# Side-chain swaps in a minibinder against an Smr domain-containing protein

The target is the Smr domain-containing protein from Amphimedon queenslandica.

Target sequence: MGATEENEEEDTDLDYSDLRAEAAVHAQLRAEAFQKAAKARGEKQGELAMHYAQVGHKHTEKMNDANRRAAMMTYRIKNKGRDKNSLDLHCLHVHEALQVLEERLMEPHKKGEQLFVITGRGVHSKGPPKVKPAVWNRLKKGETKWKFFDRGGMIEIIFLMDNK

Starting binder: NEELSEEEEENNERTFETLYPIFKIRVEKLRKSGLSDKEVKKKALKIMFSLFRIIRKVGYPVPEYFIKEFLKVI

A model of the two together, with the target as the first chain:
Amino acid sequence: MGATEENEEEDTDLDYSDLRAEAAVHAQLRAEAFQKAAKARGEKQGELAMHYAQVGHKHTEKMNDANRRAAMMTYRIKNKGRDKNSLDLHCLHVHEALQVLEERLMEPHKKGEQLFVITGRGVHSKGPPKVKPAVWNRLKKGETKWKFFDRGGMIEIIFLMDNK
Amino acid sequence: NEELSEEEEENNERTFETLYPIFKIRVEKLRKSGLSDKEVKKKALKIMFSLFRIIRKVGYPVPEYFIKEFLKVI
């Protein structure tokens, strides 16, 4: 059970730092592109300004994707080897949280088994809370397979059927 | 050099300016970790190649001077 080497693609631990570095590169390229767009607009070169704005938006998307993947990777690491009765999703974006939740729901479990899904209360700085409502709505679709209860910063699931 | 546009060369320069300080910091942490010089060099090379994968994703191909400058840190 040795540590993995670079080319062996260790569990994703090494990839976290690389994803943050990738995001930093795209942040710099984004900033430069928007500066060039602004310069082109000031020189009344509308087609060139549009080109650089599009380049900036492309880098914004790649920056956001790399940071999102880094957050998800960190989160999966924190949950690796955890008590199987809990699943901590509160640091994830909605898409990431739903992917992880789906994977956990498809794992083998027995009737009567509990799962505590930590969603956070949904209060954050920029917009409506999204993880807890999204998880709730996903669970509603499987009410024949489980019961679920609001426990504030988490949702308790009780499985009603075995899943092999 | 005729293979790269001006935009691609500028992207490579920005990529270097971003990643080179990050690389220096990671190598410095290795040197302070209590590892032998041999182990530091081995791990630093792995970090370098990992960062070069990022360079290839953004600015293709990896310029020779990136390699020379990163090796000076090791």

Every structure and binding outcome here is a computer prediction, not a measurement.

## Helix 1 and helix 2 at the target surface

Variant 1 makes two swaps in binder helix 1, R14I and E17Q. R14 lies against target Q28 and forms a salt bridge with target E32, while E17 has no steady contact. As a result of the pair, predicted affinity increases, and this becomes the parent, the design that further swaps build on. I14 gives up the salt bridge but touches target Q28, L29 and E32. Nonpolar contact with L29 may explain the gain, though neither swap is tested alone.

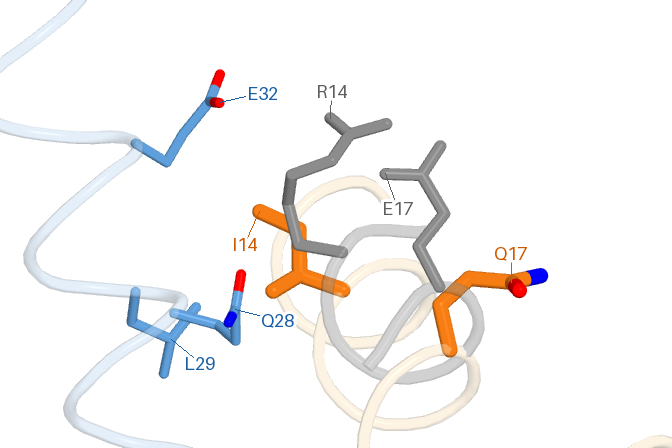
R14I and E17Q, with old side chains in gray, new ones in orange, and target Q28, L29 and E32 in blue. Here and below, any dashes link polar atoms that lie close in one sampled model; a bond that most other predictions lack is treated as absent in the text.

Variant 2 combines K43L and I54L in helix 2. K43 pairs with target D11, and I54 rests on target A21 and E22. Introduced together, they are a setback for predicted binding, and the parent stays. L54 keeps the same neighbors, but L43 loses steady contact. Either the missing salt bridge or the altered shape at 54 could be responsible.

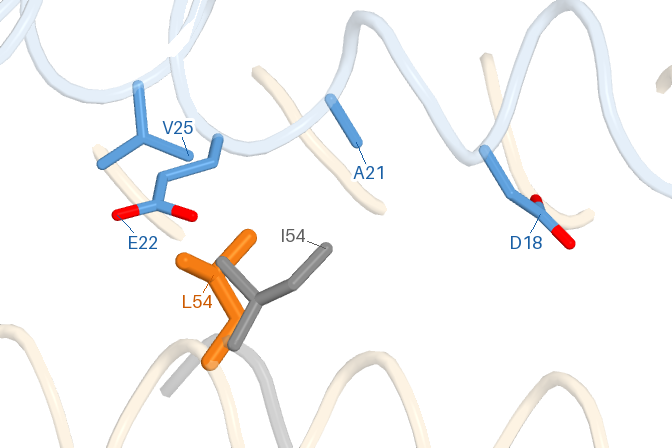
I54L beside target D18, A21, E22 and V25.

Variant 3 carries E10N and I14N. Binder E10 pairs with target K36 near the like-charged E32, and I14 covers target Q28, L29 and E32. Put simply, this binder is predicted to stick far less tightly, and it is dropped. N10 only grazes E32, and N14 no longer touches L29. Losing a charge pair and a nonpolar contact together probably explains the large drop.

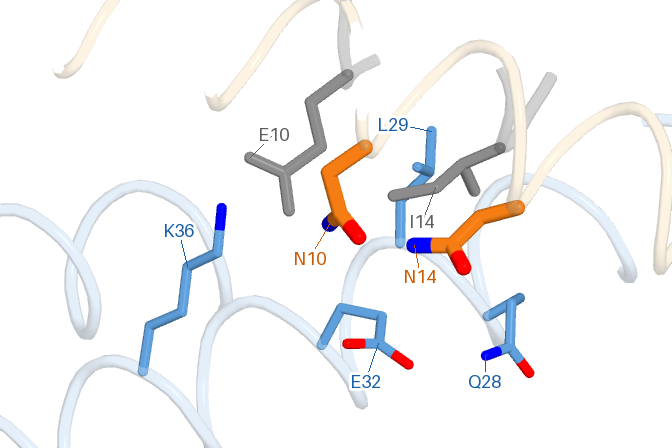
I14N and E10N with target Q28, L29, E32 and K36.

Variant 4 is S50R, at a helix 2 serine that just brushes target D18. Swapped into the parent, it boosts modelled binding and is carried forward. R50 lies along target L14 and D18 and forms a salt bridge with D15. A long, positive side chain seems to suit an acidic patch that serine can hardly reach.

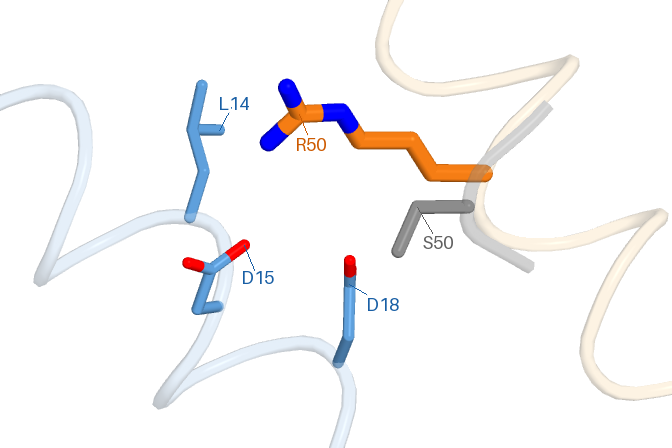
S50R with target L14, D15 and D18.

Variant 5 is I54M, where the isoleucine sits against target D18, A21 and E22. The prediction is that it weakens binding, so I54 stays. M54 touches A21 and E22 but not D18. The stiffer, branched isoleucine may fit this surface better than flexible methionine.

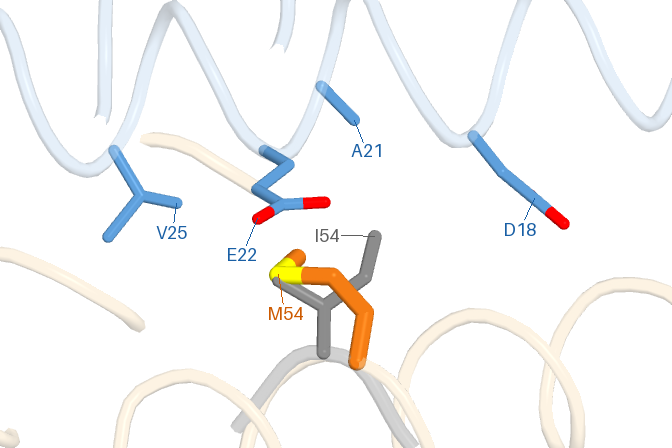
I54M beside target D18, A21, E22 and V25.

Variant 6 pairs N11L and I25E in helix 1. N11 touches target L29, and I25 has no steady partner. In this variant, predicted recognition of the target is about the same, and the parent is retained. L11 still meets L29, and E25 stays out of contact. Binder K46 picks up target D11 and L14, with no evident net benefit.

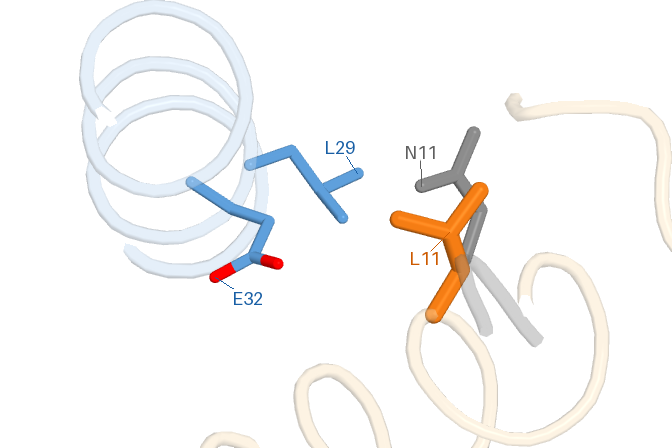
N11L with target L29 and E32.

## Around target A21, E22 and V25

Variant 7 is K57I in helix 2. K57 lies against target E22 and forms a salt bridge with it, close to the positive target R69. As a result of the swap, computed affinity decreases, and K57 stays. I57 scarcely reaches E22, and binder R26 loses its hold on target S17. The salt bridge apparently outweighs any repulsion from R69.

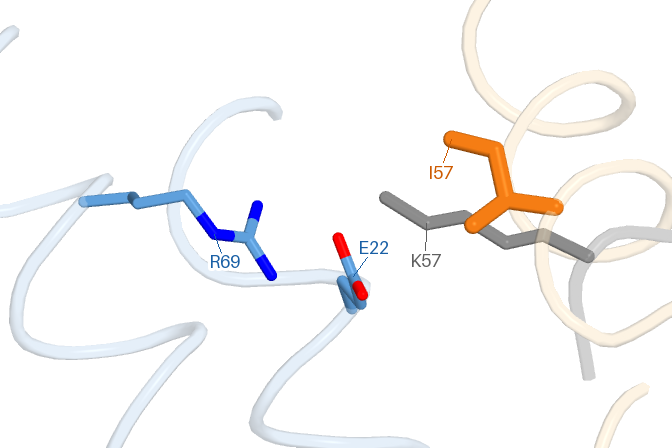
K57I with target E22 and R69.

Variant 8 joins I25E to L51F. I25 makes no steady contact, and L51 in helix 2 grazes target A21. The pair is a setback for modelled binding and is not kept. F51 settles against A21, while the salt bridge from binder K43 to target E10 disappears. Since I25E was tolerated in variant 6, the bulky ring is the likelier cause, perhaps by shifting how the binder sits.

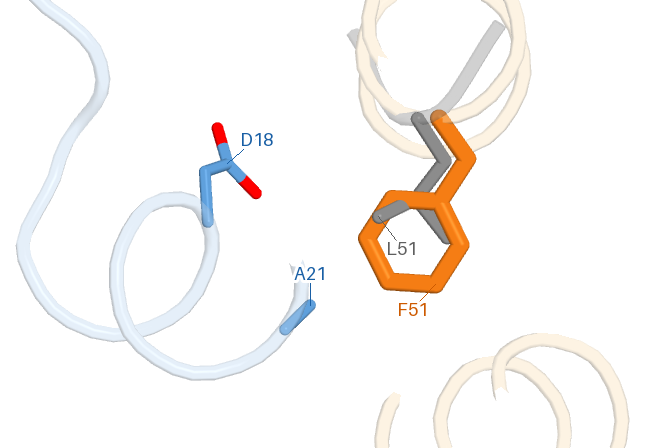
L51F near target D18 and A21, with the old binder laid onto the new pose.

Variant 9 is L19F, at a helix 1 leucine that rests on target V25. This binder is expected to stick much less tightly, so the leucine stays. The binder docks differently, with F19 against target L19 and M73. The original interface probably lacks room for the ring.

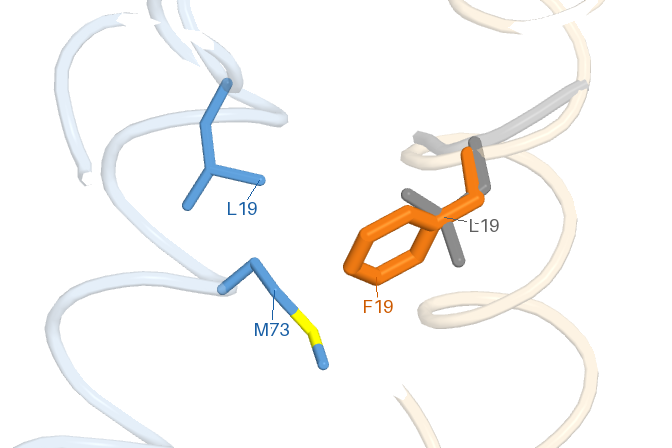
L19F near target L19 and M73, with the old binder laid onto the new pose.

Variant 10 carries N11L, T15A and Y20L in helix 1. N11 touches target L29, T15 touches target V25, and Y20 has no steady partner. Swapped into the parent, they leave predicted binding essentially unaltered and are not adopted. L11 keeps L29, A15 barely reaches V25, and L20 makes no lasting contact. Binder K46 again gains target D11 and L14, so small gains and losses may cancel.

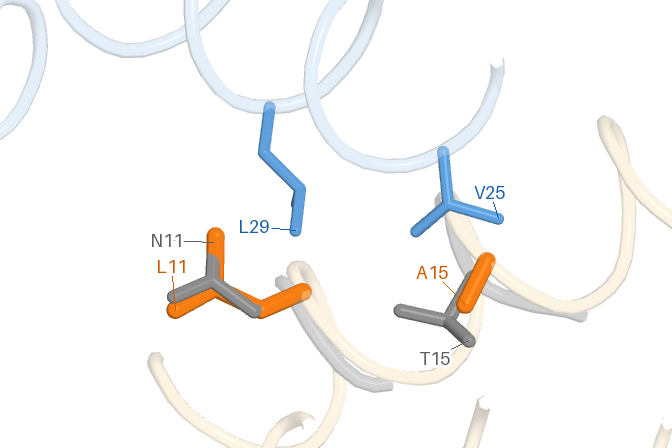
N11L and T15A with target V25 and L29.

Variant 11 combines L19F and K57L, replacing the leucine on target V25 and the lysine paired with target E22. The prediction is that binding weakens greatly, and the parent stands. No reliable bound arrangement emerges, so new contacts cannot be assigned. Variants 7 and 9 suggest that both swaps could contribute.

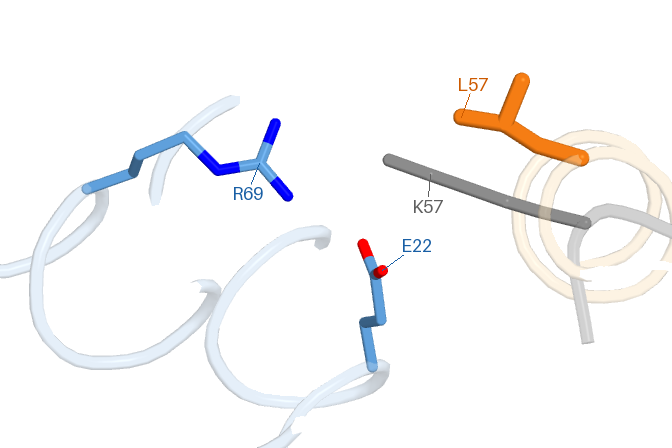
K57L near target E22 and R69, with the variant laid onto the parent's pose.

## Helix 1 near target L29

Variant 12 is I14V, trimming the side chain that covers target Q28, L29 and E32. In this variant, modelled recognition is poorer, and I14 stays. V14 touches the same residues, so the partners alone do not explain the loss. With one carbon fewer, valine may cover them less fully.

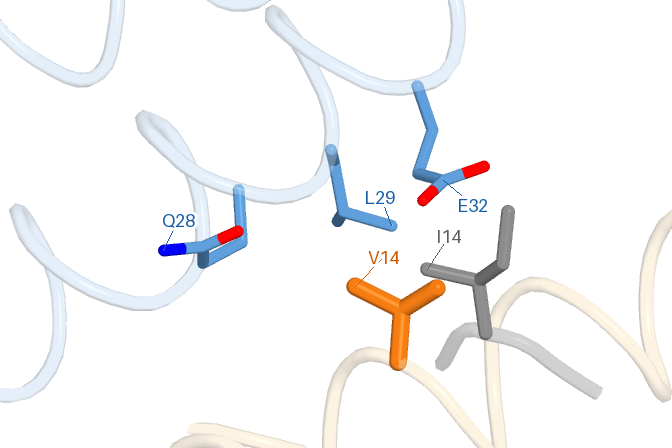
I14V with target Q28, L29 and E32.

Variant 13 combines E7Q, N11Y and I14V. E7 brushes target K36, H51 and Y52, N11 touches target L29, and I14 covers target Q28, L29 and E32. As a result of these swaps, predicted affinity falls, and none is kept. Y11 reaches target V25 as well as L29, but Q7 loses contact and V14 lets go of E32. I14V is unfavorable alone and may account for the decline.

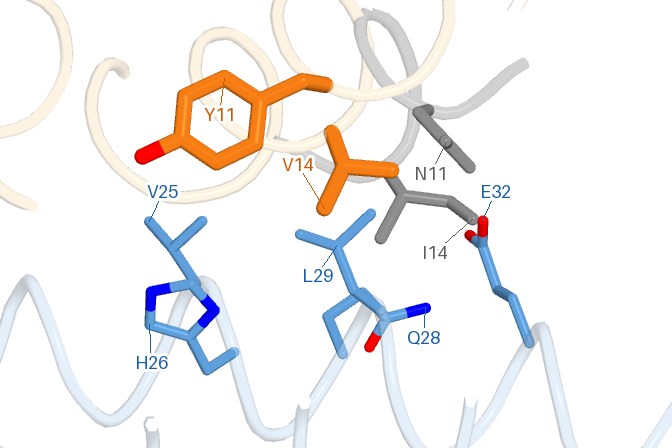
I14V and N11Y with target V25, H26, Q28, L29 and E32.

## Across the binder's helices

Variant 14 pairs N11S with I54Y. N11 lies on target L29, and I54 on target D18, A21 and E22. Together they are a large setback for computed binding and are discarded. The binder moves, with S11 hydrogen bonding to target R76 and Y54 against target D13 and L14. Tyrosine may be too bulky for the original site, though N11S could share the blame.

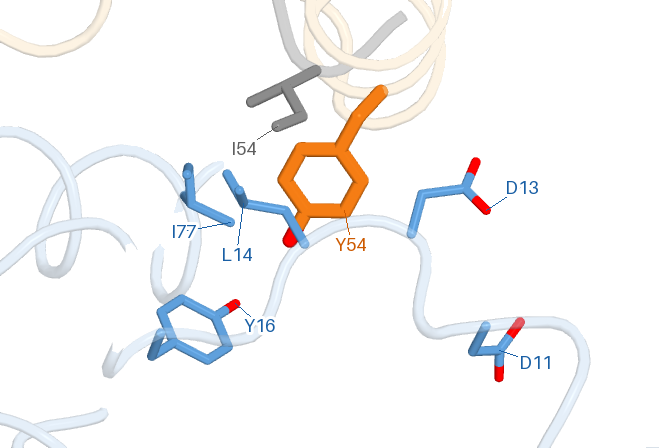
I54Y near target D11, D13, L14, Y16 and I77, with the old binder laid onto the new pose.

Variant 15 carries N12S, R53K and E64K, in helices 1, 2 and 3 respectively. None of the old residues steadily touches the target. Put simply, this binder is predicted to stick more tightly, and it becomes the parent. The new residues make no steady contact either, but binder K46 gains target D11 and L14, and binder V58 gains target V25, while I54 leaves target A21. The effect looks indirect and cannot be assigned to one swap. Added positive charge may suit this acidic target surface.

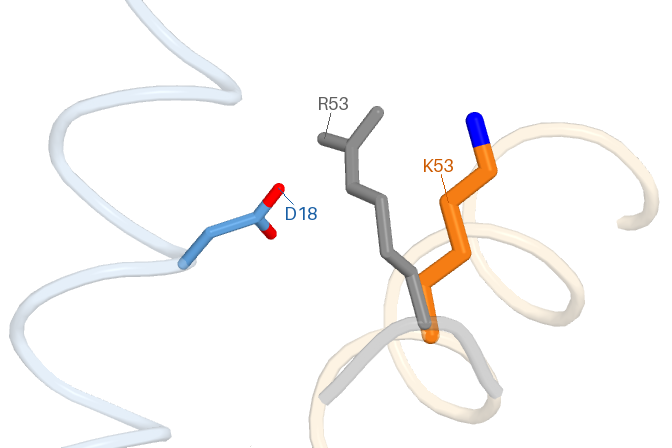
R53K with target D18.

Variant 16 combines N11L and L51F. N11 touches target L29, and L51 skims target D18 and A21. Swapped into the parent, they impair predicted binding and are left out. L11 keeps L29 and F51 presses on A21, but binder K43 and K46 lose their salt bridges to target E10 and D11. The resemblance to variant 8 points toward F51.

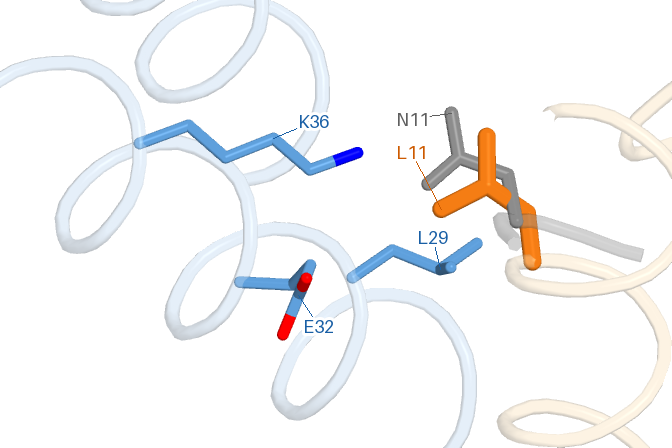
N11L with target L29, E32 and K36.

## The whole interface

The best design is variant 15, which carries N12S, R14I, E17Q, S50R, R53K and E64K. It is predicted to bind far better than the starting binder, and its interface is modelled with confidence.

Final binder: NEELSEEEEENSEITFQTLYPIFKIRVEKLRKSGLSDKEVKKKALKIMFRLFKIIRKVGYPVPKYFIKEFLKVI

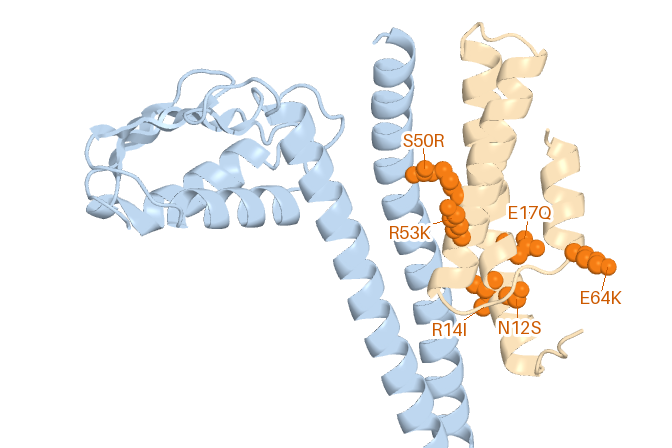
The final complex, with the target in pale blue, the binder in pale orange, and side chains that differ from the start as orange spheres.

The predictions favor a binder that covers target A21, A24, V25 and L29 with moderately sized, largely nonpolar side chains, here I14, T15, T18, L19, I22 and V58. Isoleucine is preferred over valine at binder position 14, and over methionine at 54, beside target D18 and E22. Binder position 11 appears to accept asparagine or leucine.

Around that strip, they favor complementary charges. Arginine at binder 50 reaches target D15 and D18, and lysine at 57 pairs with target E22; single swaps support both choices. Binder R26, K43 and K46 meet target D18, E10 and D11 respectively, while binder E10 pairs with target K36.

The predictions disfavor trading the lysines at binder 43 or 57 for nonpolar residues, shortening I14 or replacing it with asparagine, and placing aromatic rings at 19, 51 or 54. The evidence against a ring is clearest at 19, where it was tested alone.